The target is a DUF7736 domain-containing protein from Alphaproteobacteria.

Target sequence: MAETHEFPTLEVATAMTGIALCSTSISRMHEIATVLAGHDVWTHELGHRETMDAIGAHARIGLPDMPTRHEAEANWKAAAEKATSAYGDTVTVTRGTMQRSADPVSTLAGMMNKPAA

Starting minibinder: SAELERVLEEFEARMAELFARLPPSEERRREVLAAFDDLVRRLRAIPGMPEAVVRSIVENKGRFYELIAQSEEVGRERRREQ

Co-folded model of the target and the binder:
Amino acid sequence: MAETHEFPTLEVATAMTGIALCSTSISRMHEIATVLAGHDVWTHELGHRETMDAIGAHARIGLPDMPTRHEAEANWKAAAEKATSAYGDTVTVTRGTMQRSADPVSTLAGMMNKPAA
Amino acid sequence: SAELERVLEEFEARMAELFARLPPSEERRREVLAAFDDLVRRLRAIPGMPEAVVRSIVENKGRFYELIAQSEEVGRERRREQ
Repeated sequence: MAETHEFPTLEVATAMTGIALCSTSISRMHEIATVLAGHDVWTHELGHRETMDAIGAHARIGLPDMPTRHEAEANWKAAAEKATSAYGDTVTVTRGTMQRSADPVSTLAGMMNKPAA
Repeated sequence: SAELERVLEEFEARMAELFARLPPSEERRREVLAAFDDLVRRLRAIPGMPEAVVRSIVENKGRFYELIAQSEEVGRERRREQ
């Protein structure tokens, strides 16, 4: 069964775009990114564009009407309005199924996980 | 490696503590940059650490800083509208 979570729509849009559309906390960003990806996402990865772009693209399959990064960069207020118009104030997110990337930053984060027993 | 794991765990703990203790502020932003600078320094000291990894962390520092700065600005904008 697919695992689902409810989060504030603008926080999800912020995680998907990498552009702040609301005031949020680092712990919320970490939690949301982890759910969207389906694997642990560490704080040092939150600024890594390739990692966050891949997560955003994966999440967009289930959330196709979210603003893009380009839209959020161009006008964050319009992007925030697009997100809430499409999904309301809260949105249900299905946990992602991504495999951890092999890029250098994601490889570092994977080293912090325990080996399989 | 145990050293790599310790460096990363201490960085994550430091970041969590900063955001728990400090409100949105210039001071918090400075502490975030200092934490990233310390992370970069400690990673470079690990034998065999690829330079590409260190460069990626430096780039991530900049993006993370911009994200929190923008989040603070957005928060101010929304309070003014109320």

All structures and binding effects here are model predictions, so experiments might show something different.

## Mutant 1: Ser71

Suppose we change the binder's serine 71 to histidine. What happens to binding?

Prediction: It probably weakens. Ser71, on helix 3, hydrogen bonds to the target backbone at Cys22 and Thr24. Histidine instead rests against target Ala20, Ile26 and Met29, and the binder shifts. The ring seems a poor replacement for a small hydroxyl.

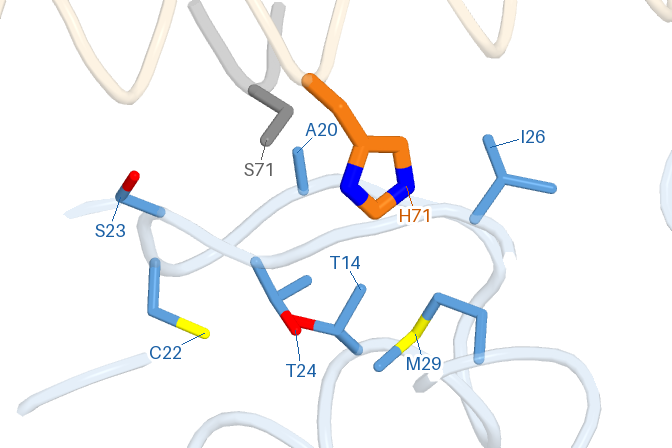
Serine 71 (gray) to histidine (orange), with target residues in blue, including Cys22, Thr24 and Ile26. In every panel, a dashed line is a polar contact in that particular model; the description keeps to bonds found in a majority of the models.

## Mutant 2: Val74

Would changing valine 74 to tyrosine improve on the parent sequence?

Prediction: No, a large setback. Val74, on helix 3, sits against target Cys22 and Trp76. With tyrosine, the binder cannot be placed reliably, perhaps because the ring is too bulky.

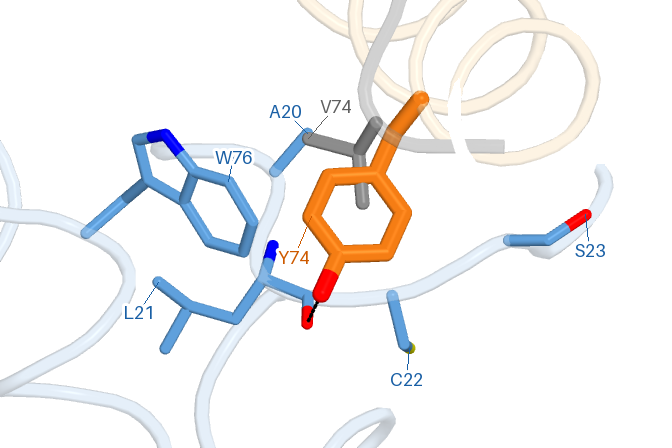
Valine 74 to tyrosine, with target Cys22 and Trp76.

## Mutant 3: Ser56, Ile57, Leu67

Does changing serine 56 to aspartate, isoleucine 57 to valine and leucine 67 to methionine raise, lower or preserve binding?

Prediction: It lowers it sharply. Along helix 3, Asp56 reaches target Met111, but the shorter Val57 loses target His44. Leu67's packing against target Ile19 and Ala20 gives way to glancing contacts. Lost hydrophobic packing is a plausible cause, though no substitution is isolated.

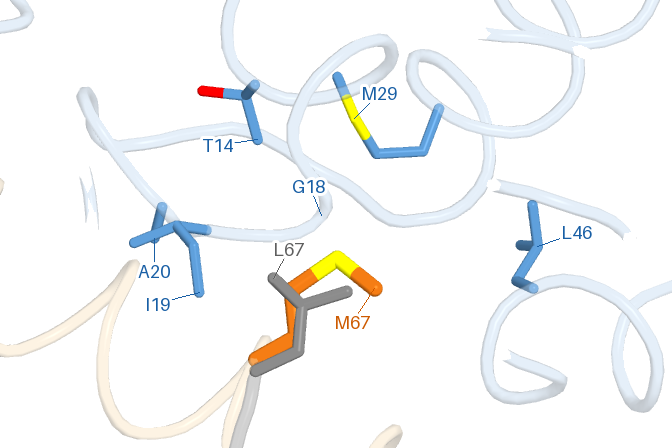
Leucine 67 to methionine, with target Ile19, Ala20 and Leu46.

## Mutant 4: Glu9

What happens when the binder carries glutamate 9 to proline?

Prediction: Binding probably stays level. Glu9, on helix 1, contacts target Met112, while proline only grazes target Trp42. Proline usually strains a helix, but no penalty shows here.

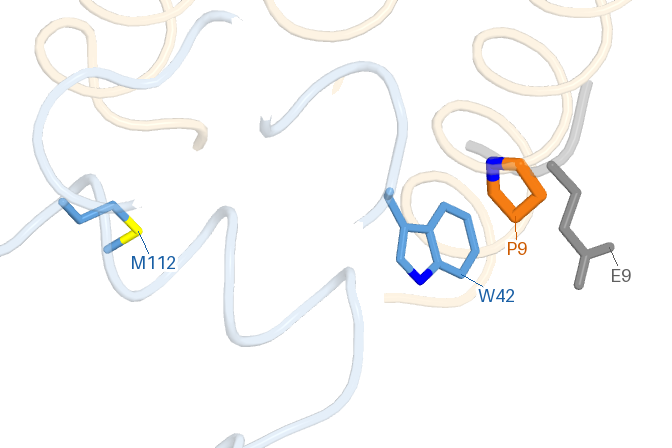
Glutamate 9 to proline, with target Trp42 and Met112.

## Mutant 5: Gln70, Ser71, Val74

How does a mutant with glutamine 70 to leucine, serine 71 to glutamate and valine 74 to tyrosine bind?

Prediction: More weakly than the parent sequence. Leu70 loosens the contact with target Ala20. Glu71 trades serine's hydrogen bonds for bonding to the backbone of target Ile26, and Tyr74 only brushes target Ala20 and Trp76. Any of these could contribute.

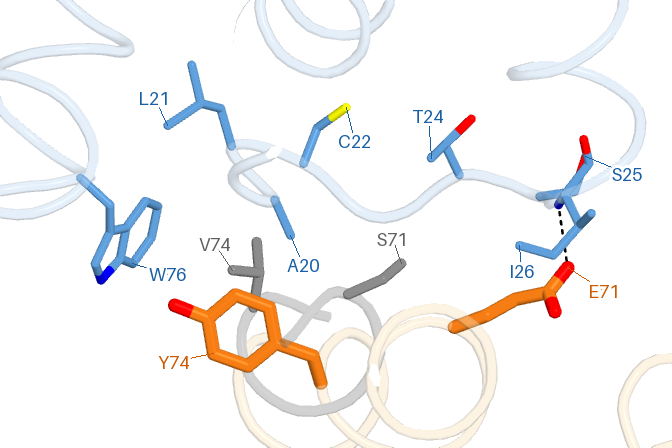
Valine 74 to tyrosine and serine 71 to glutamate, with target Cys22, Ile26 and Trp76.

## Mutant 6: Glu12, Met15, Asn60

Suppose we introduce glutamate 12 to arginine, methionine 15 to leucine and asparagine 60 to serine. How does binding respond?

Prediction: It probably weakens. On helix 1, Glu12 hydrogen bonds to target Thr43 and the His44 backbone, whereas arginine, a donor, bonds to target His30. Leu15 keeps methionine's contact with target Thr43, while Ser60 on helix 3 loses target His48. The disrupted polar contacts may explain the decline.

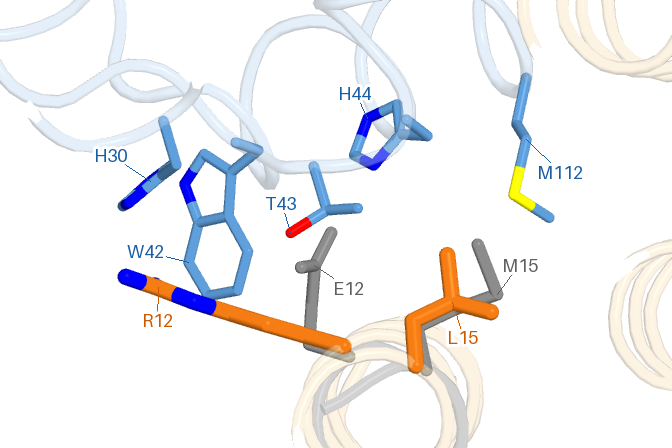
Glutamate 12 to arginine and methionine 15 to leucine, with target His30, Trp42 and Thr43.

## Mutant 7: Asn60

Would changing asparagine 60 to glutamate improve the binder?

Prediction: No, it's a lateral move. Glutamate gives up hydrogen bonds to the target backbone at His44 and His48, but bonds to the His44 side chain and stays against Gly47 and His48. The trade appears even.

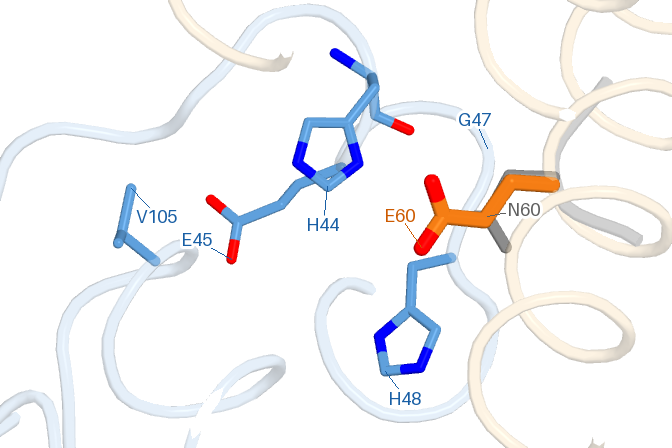
Asparagine 60 to glutamate, with target His44, Gly47 and His48.

## Mutant 8: Val74

Does valine 74 to tryptophan raise, lower or preserve binding?

Prediction: It lowers it greatly. Valine fits against target Cys22 and Trp76, but tryptophan leaves the binding arrangement uncertain. As with tyrosine, an aromatic ring may need more room than this site offers.

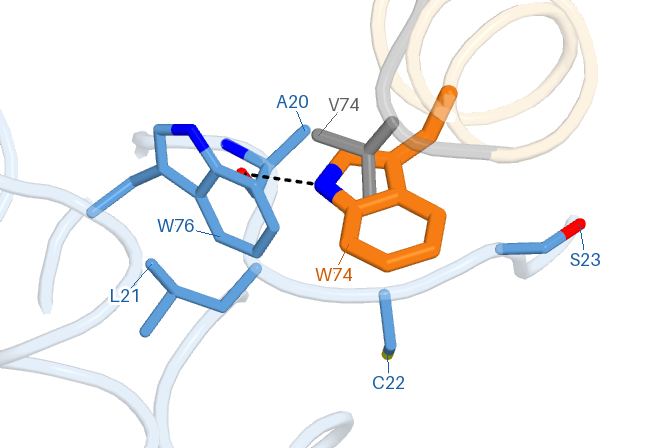
Valine 74 to tryptophan, with target Cys22 and Trp76.

## Mutant 9: Gln70

What happens when the binder carries glutamine 70 to tyrosine?

Prediction: Binding probably deteriorates badly. Gln70, on helix 3, lies against target Ala20. The mutant yields no trustworthy complex, so contacts cannot explain the loss.

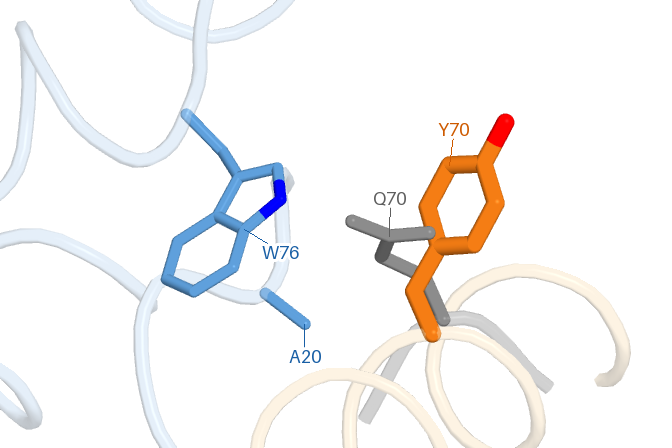
Glutamine 70 to tyrosine, with target Ala20 and Trp76.

## Mutant 10: Gly75

How does the glycine 75 to serine mutant compare with the parent sequence?

Prediction: It binds about as well. Gly75, on helix 3, hardly reaches target Ser23, while serine hydrogen bonds to it. That bond may merely replace one with water, and the substitution is not kept.

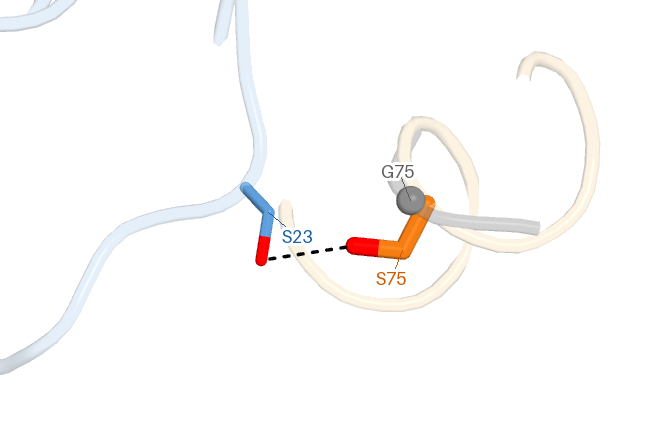
Glycine 75 to serine, with target Ser23.

## Mutant 11: Val74

Suppose we change valine 74 to isoleucine. What happens to binding?

Prediction: It likely improves greatly. Isoleucine keeps target Cys22 and Trp76 and adds Ala20 and Leu21. Its extra carbon may fill space without a ring's bulk, although contacts also rearrange along helix 1. This mutant becomes the parent sequence.

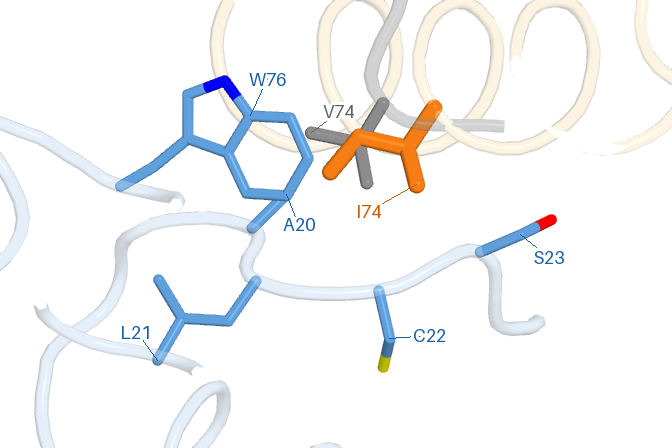
Valine 74 to isoleucine, with target Ala20, Leu21, Cys22 and Trp76.

## Mutant 12: Phe11

Would phenylalanine 11 to asparagine improve on the new parent sequence?

Prediction: Yes, an improvement. Phe11, on helix 1, leans on target His44, while asparagine makes no lasting contact. The binder shifts, bringing its Glu5 and Leu8 against target Trp42 and its Ile57 against target His44. Removing the ring may allow better seating. Asn11 is carried forward.

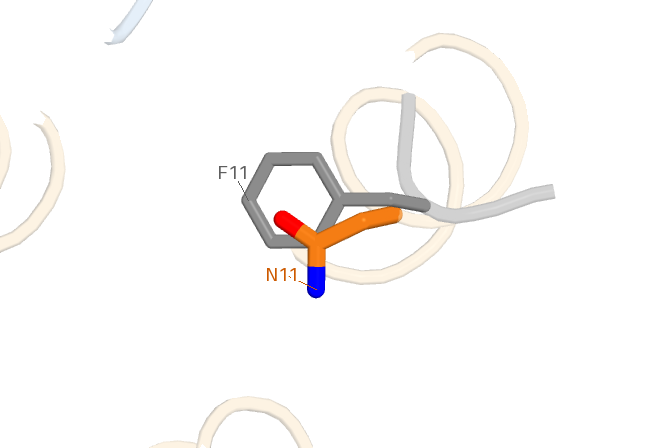
Phenylalanine 11 to asparagine, with the old binder overlaid on the new pose and no target residue near enough to draw.

## Mutant 13: Arg63

Does arginine 63 to asparagine raise, lower or preserve binding?

Prediction: It lowers it sharply. Arg63, on helix 3, hydrogen bonds to the backbone of target Gly47 but sits near the target's similarly charged Arg49. Asparagine keeps that bond, removes the repulsion and bonds to Arg49 too. These attractive local contacts do not explain the loss, which may reflect an accompanying shift of the binder.

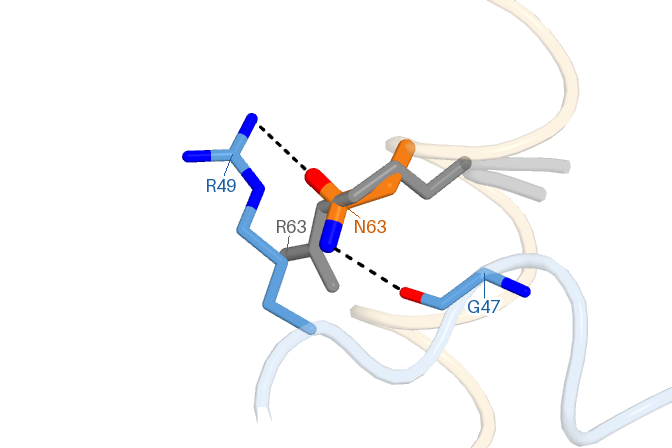
Arginine 63 to asparagine, with target Gly47 and Arg49.

## Mutant 14: Asn11, Glu12, Val53

What happens when the binder carries asparagine 11 to histidine, glutamate 12 to aspartate and valine 53 to isoleucine?

Prediction: Binding probably improves. His11, like asparagine, has no stable target partner. Asp12 loses target Trp42 and the Thr43 backbone but still bonds to the Thr43 side chain. On helix 3, Ile53 settles against target Val105 and Leu108, which valine only skims. Fuller hydrophobic packing may help, though the credit cannot be divided. All three join the parent sequence.

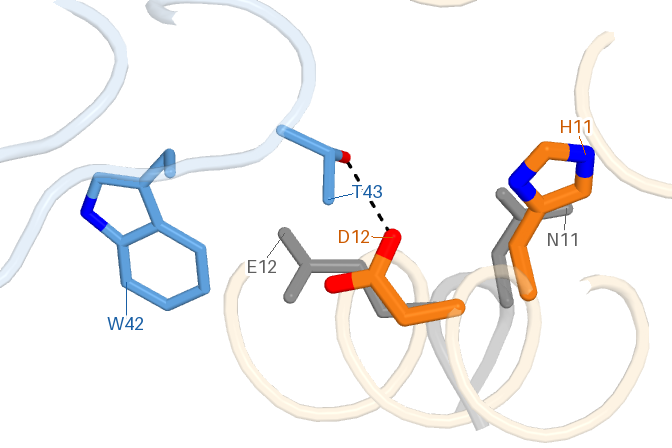
Glutamate 12 to aspartate and asparagine 11 to histidine, with target Trp42 and Thr43.

## Mutant 15: Leu4, Glu5, Asp12

How does a mutant with leucine 4 to tryptophan, glutamate 5 to leucine and aspartate 12 to threonine bind?

Prediction: Far more weakly than the parent sequence. On helix 1, position 4 moves from target Pro104 and Val105 to Leu108, Met111 and Met112. Leu5 loses target Trp42, and both Thr12 and the binder's Lys61 lack the earlier hydrogen bonds to target Thr43. The new packing apparently cannot cover these losses.

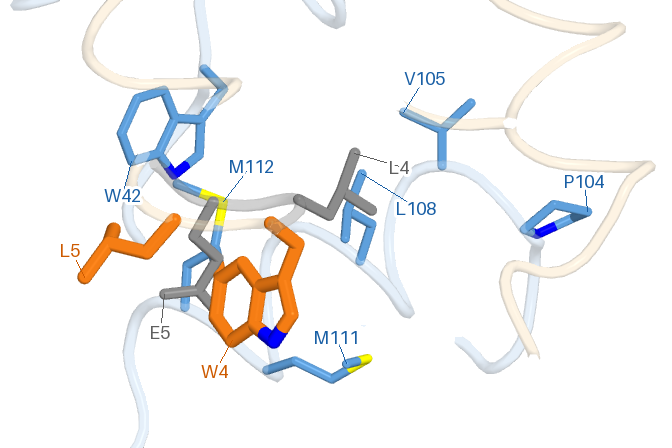
Leucine 4 to tryptophan and glutamate 5 to leucine, with target Trp42, Pro104, Val105 and Met112.

## Mutant 16: Glu5, Ala52, Ile74

Suppose we introduce glutamate 5 to aspartate, alanine 52 to glutamate and isoleucine 74 to valine. What happens to binding?

Prediction: Probably little change. Asp5 retains target Trp42, and position 52 on helix 3 remains without a steady partner. Val74 now reaches the same target residues as isoleucine, while binder Glu77 gains a salt bridge to target Lys77. Isoleucine's advantage may depend on context, or the other substitutions may compensate. The parent sequence stays.

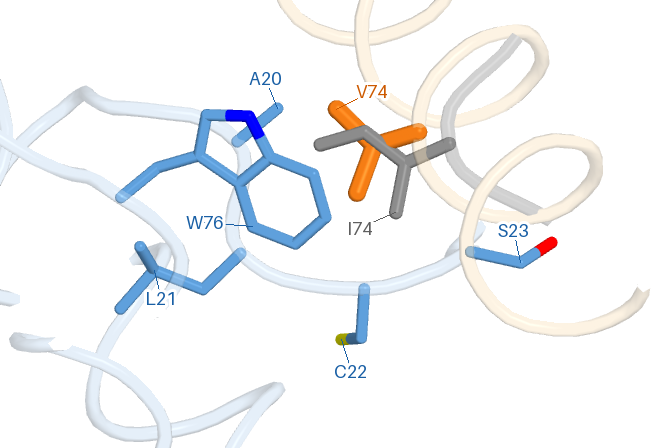
Isoleucine 74 to valine, with target Ala20, Leu21, Cys22 and Trp76.

## Mutant 17: Glu5, Ile68, Ser71

Would glutamate 5 to isoleucine, isoleucine 68 to leucine and serine 71 to alanine improve the binder?

Prediction: No, a setback. Ile5 still meets target Trp42. Leu68, on helix 3, keeps target Ser25 and Ile26 but loses Met29. Ala71 has no hydroxyl to bond with the backbone of target Thr24. That loss echoes the other Ser71 replacements, but is not isolated here.

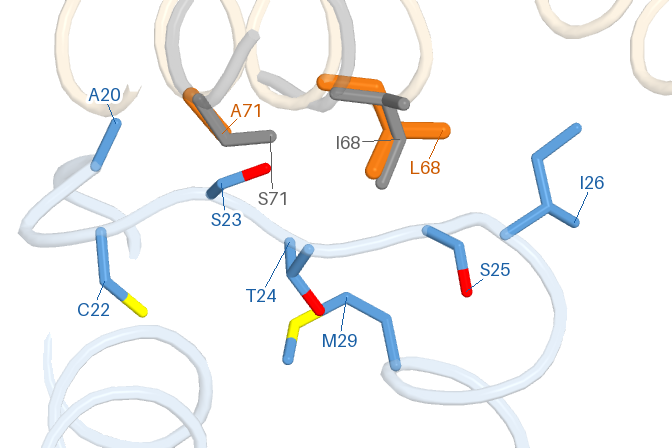
Isoleucine 68 to leucine and serine 71 to alanine, with target Thr24, Ile26 and Met29.

## Mutant 18: Leu4

Does leucine 4 to valine raise, lower or preserve binding?

Prediction: It lowers it. Leucine spans target Pro104 and Val105, whereas valine reaches only Val105. It seems too short to cover this hydrophobic patch.

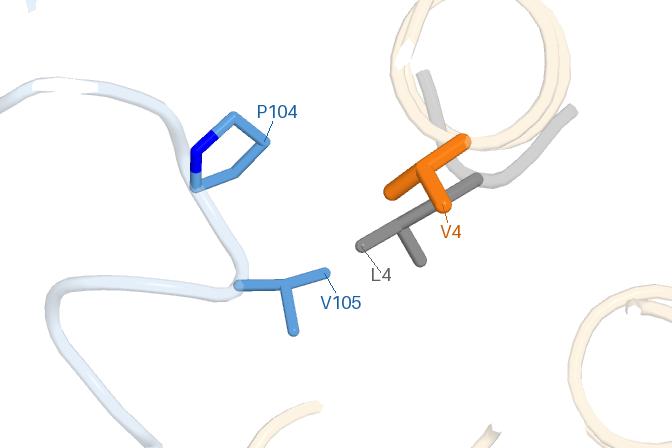
Leucine 4 to valine, with target Pro104 and Val105.

## Mutant 19: Ile53, Asn60, Phe64

What happens when the binder carries isoleucine 53 to leucine, asparagine 60 to glutamate and phenylalanine 64 to leucine?

Prediction: Binding probably deteriorates severely. On helix 3, Leu53 loses target Val105, and Leu64 loses target Met29 while keeping Ile26, Thr43 and Leu46. Glu60 adds a hydrogen bond to target His44. Since Glu60 alone is neutral in the starting sequence, thinner hydrophobic packing is the likelier cause.

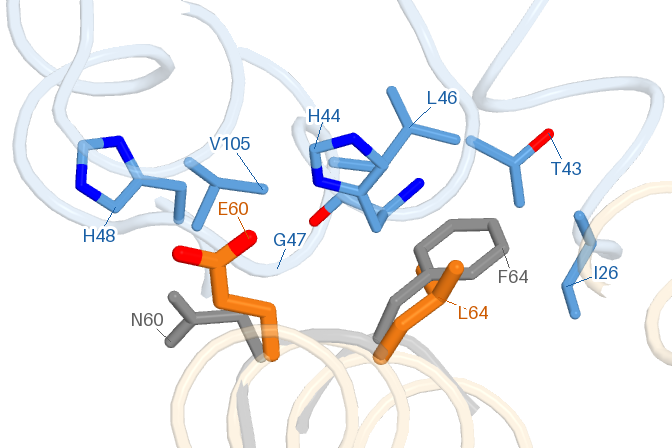
Asparagine 60 to glutamate and phenylalanine 64 to leucine, with target Ile26, Thr43, His44 and Leu46.

## What this target wants

The best design is mutant 14, predicted to bind far better than the start. It carries phenylalanine 11 to histidine, glutamate 12 to aspartate, valine 53 to isoleucine and valine 74 to isoleucine.

Final sequence: SAELERVLEEHDARMAELFARLPPSEERRREVLAAFDDLVRRLRAIPGMPEAIVRSIVENKGRFYELIAQSEEIGRERRREQ

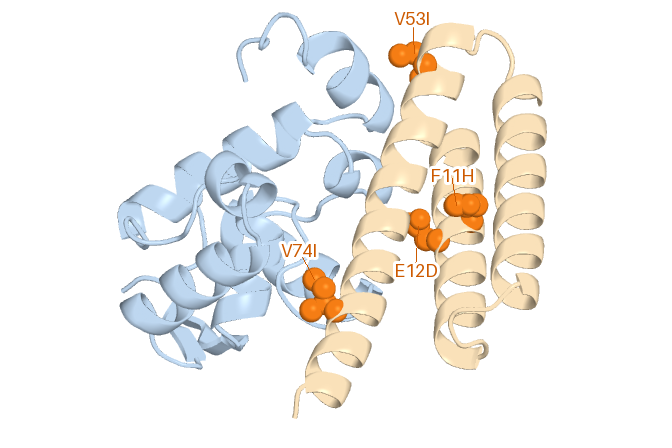
The final complex, with the target pale blue, the binder pale orange and side chains that differ from the start as orange spheres.

The predictions favor closely fitted hydrophobic side chains along binder helix 3. Position 74 suits isoleucine, or valine in some contexts, against the target's Ala20 to Cys22 loop and Trp76. Binder Ile53 and helix 1's Leu4 cover target Pro104, Val105 and Leu108. Binder Phe64 and Ile68 meet target Ile26 and Met29, and binder Leu67 meets target Ile19 and Ala20. Support for positions 53, 64, 67 and 68 comes only from combined substitutions.

Among polar residues, the predictions favor Ser71 for bonding to the target's Thr24 backbone, an acidic residue at 12 facing target Thr43, and Arg63 beside target Gly47, despite the nearby positive charge. Position 60 accepts asparagine or, at least in the starting sequence, glutamate by target His44.

They disfavor aromatic rings at binder positions 70, 71 and 74, phenylalanine at 11, and shortening Leu4 to valine.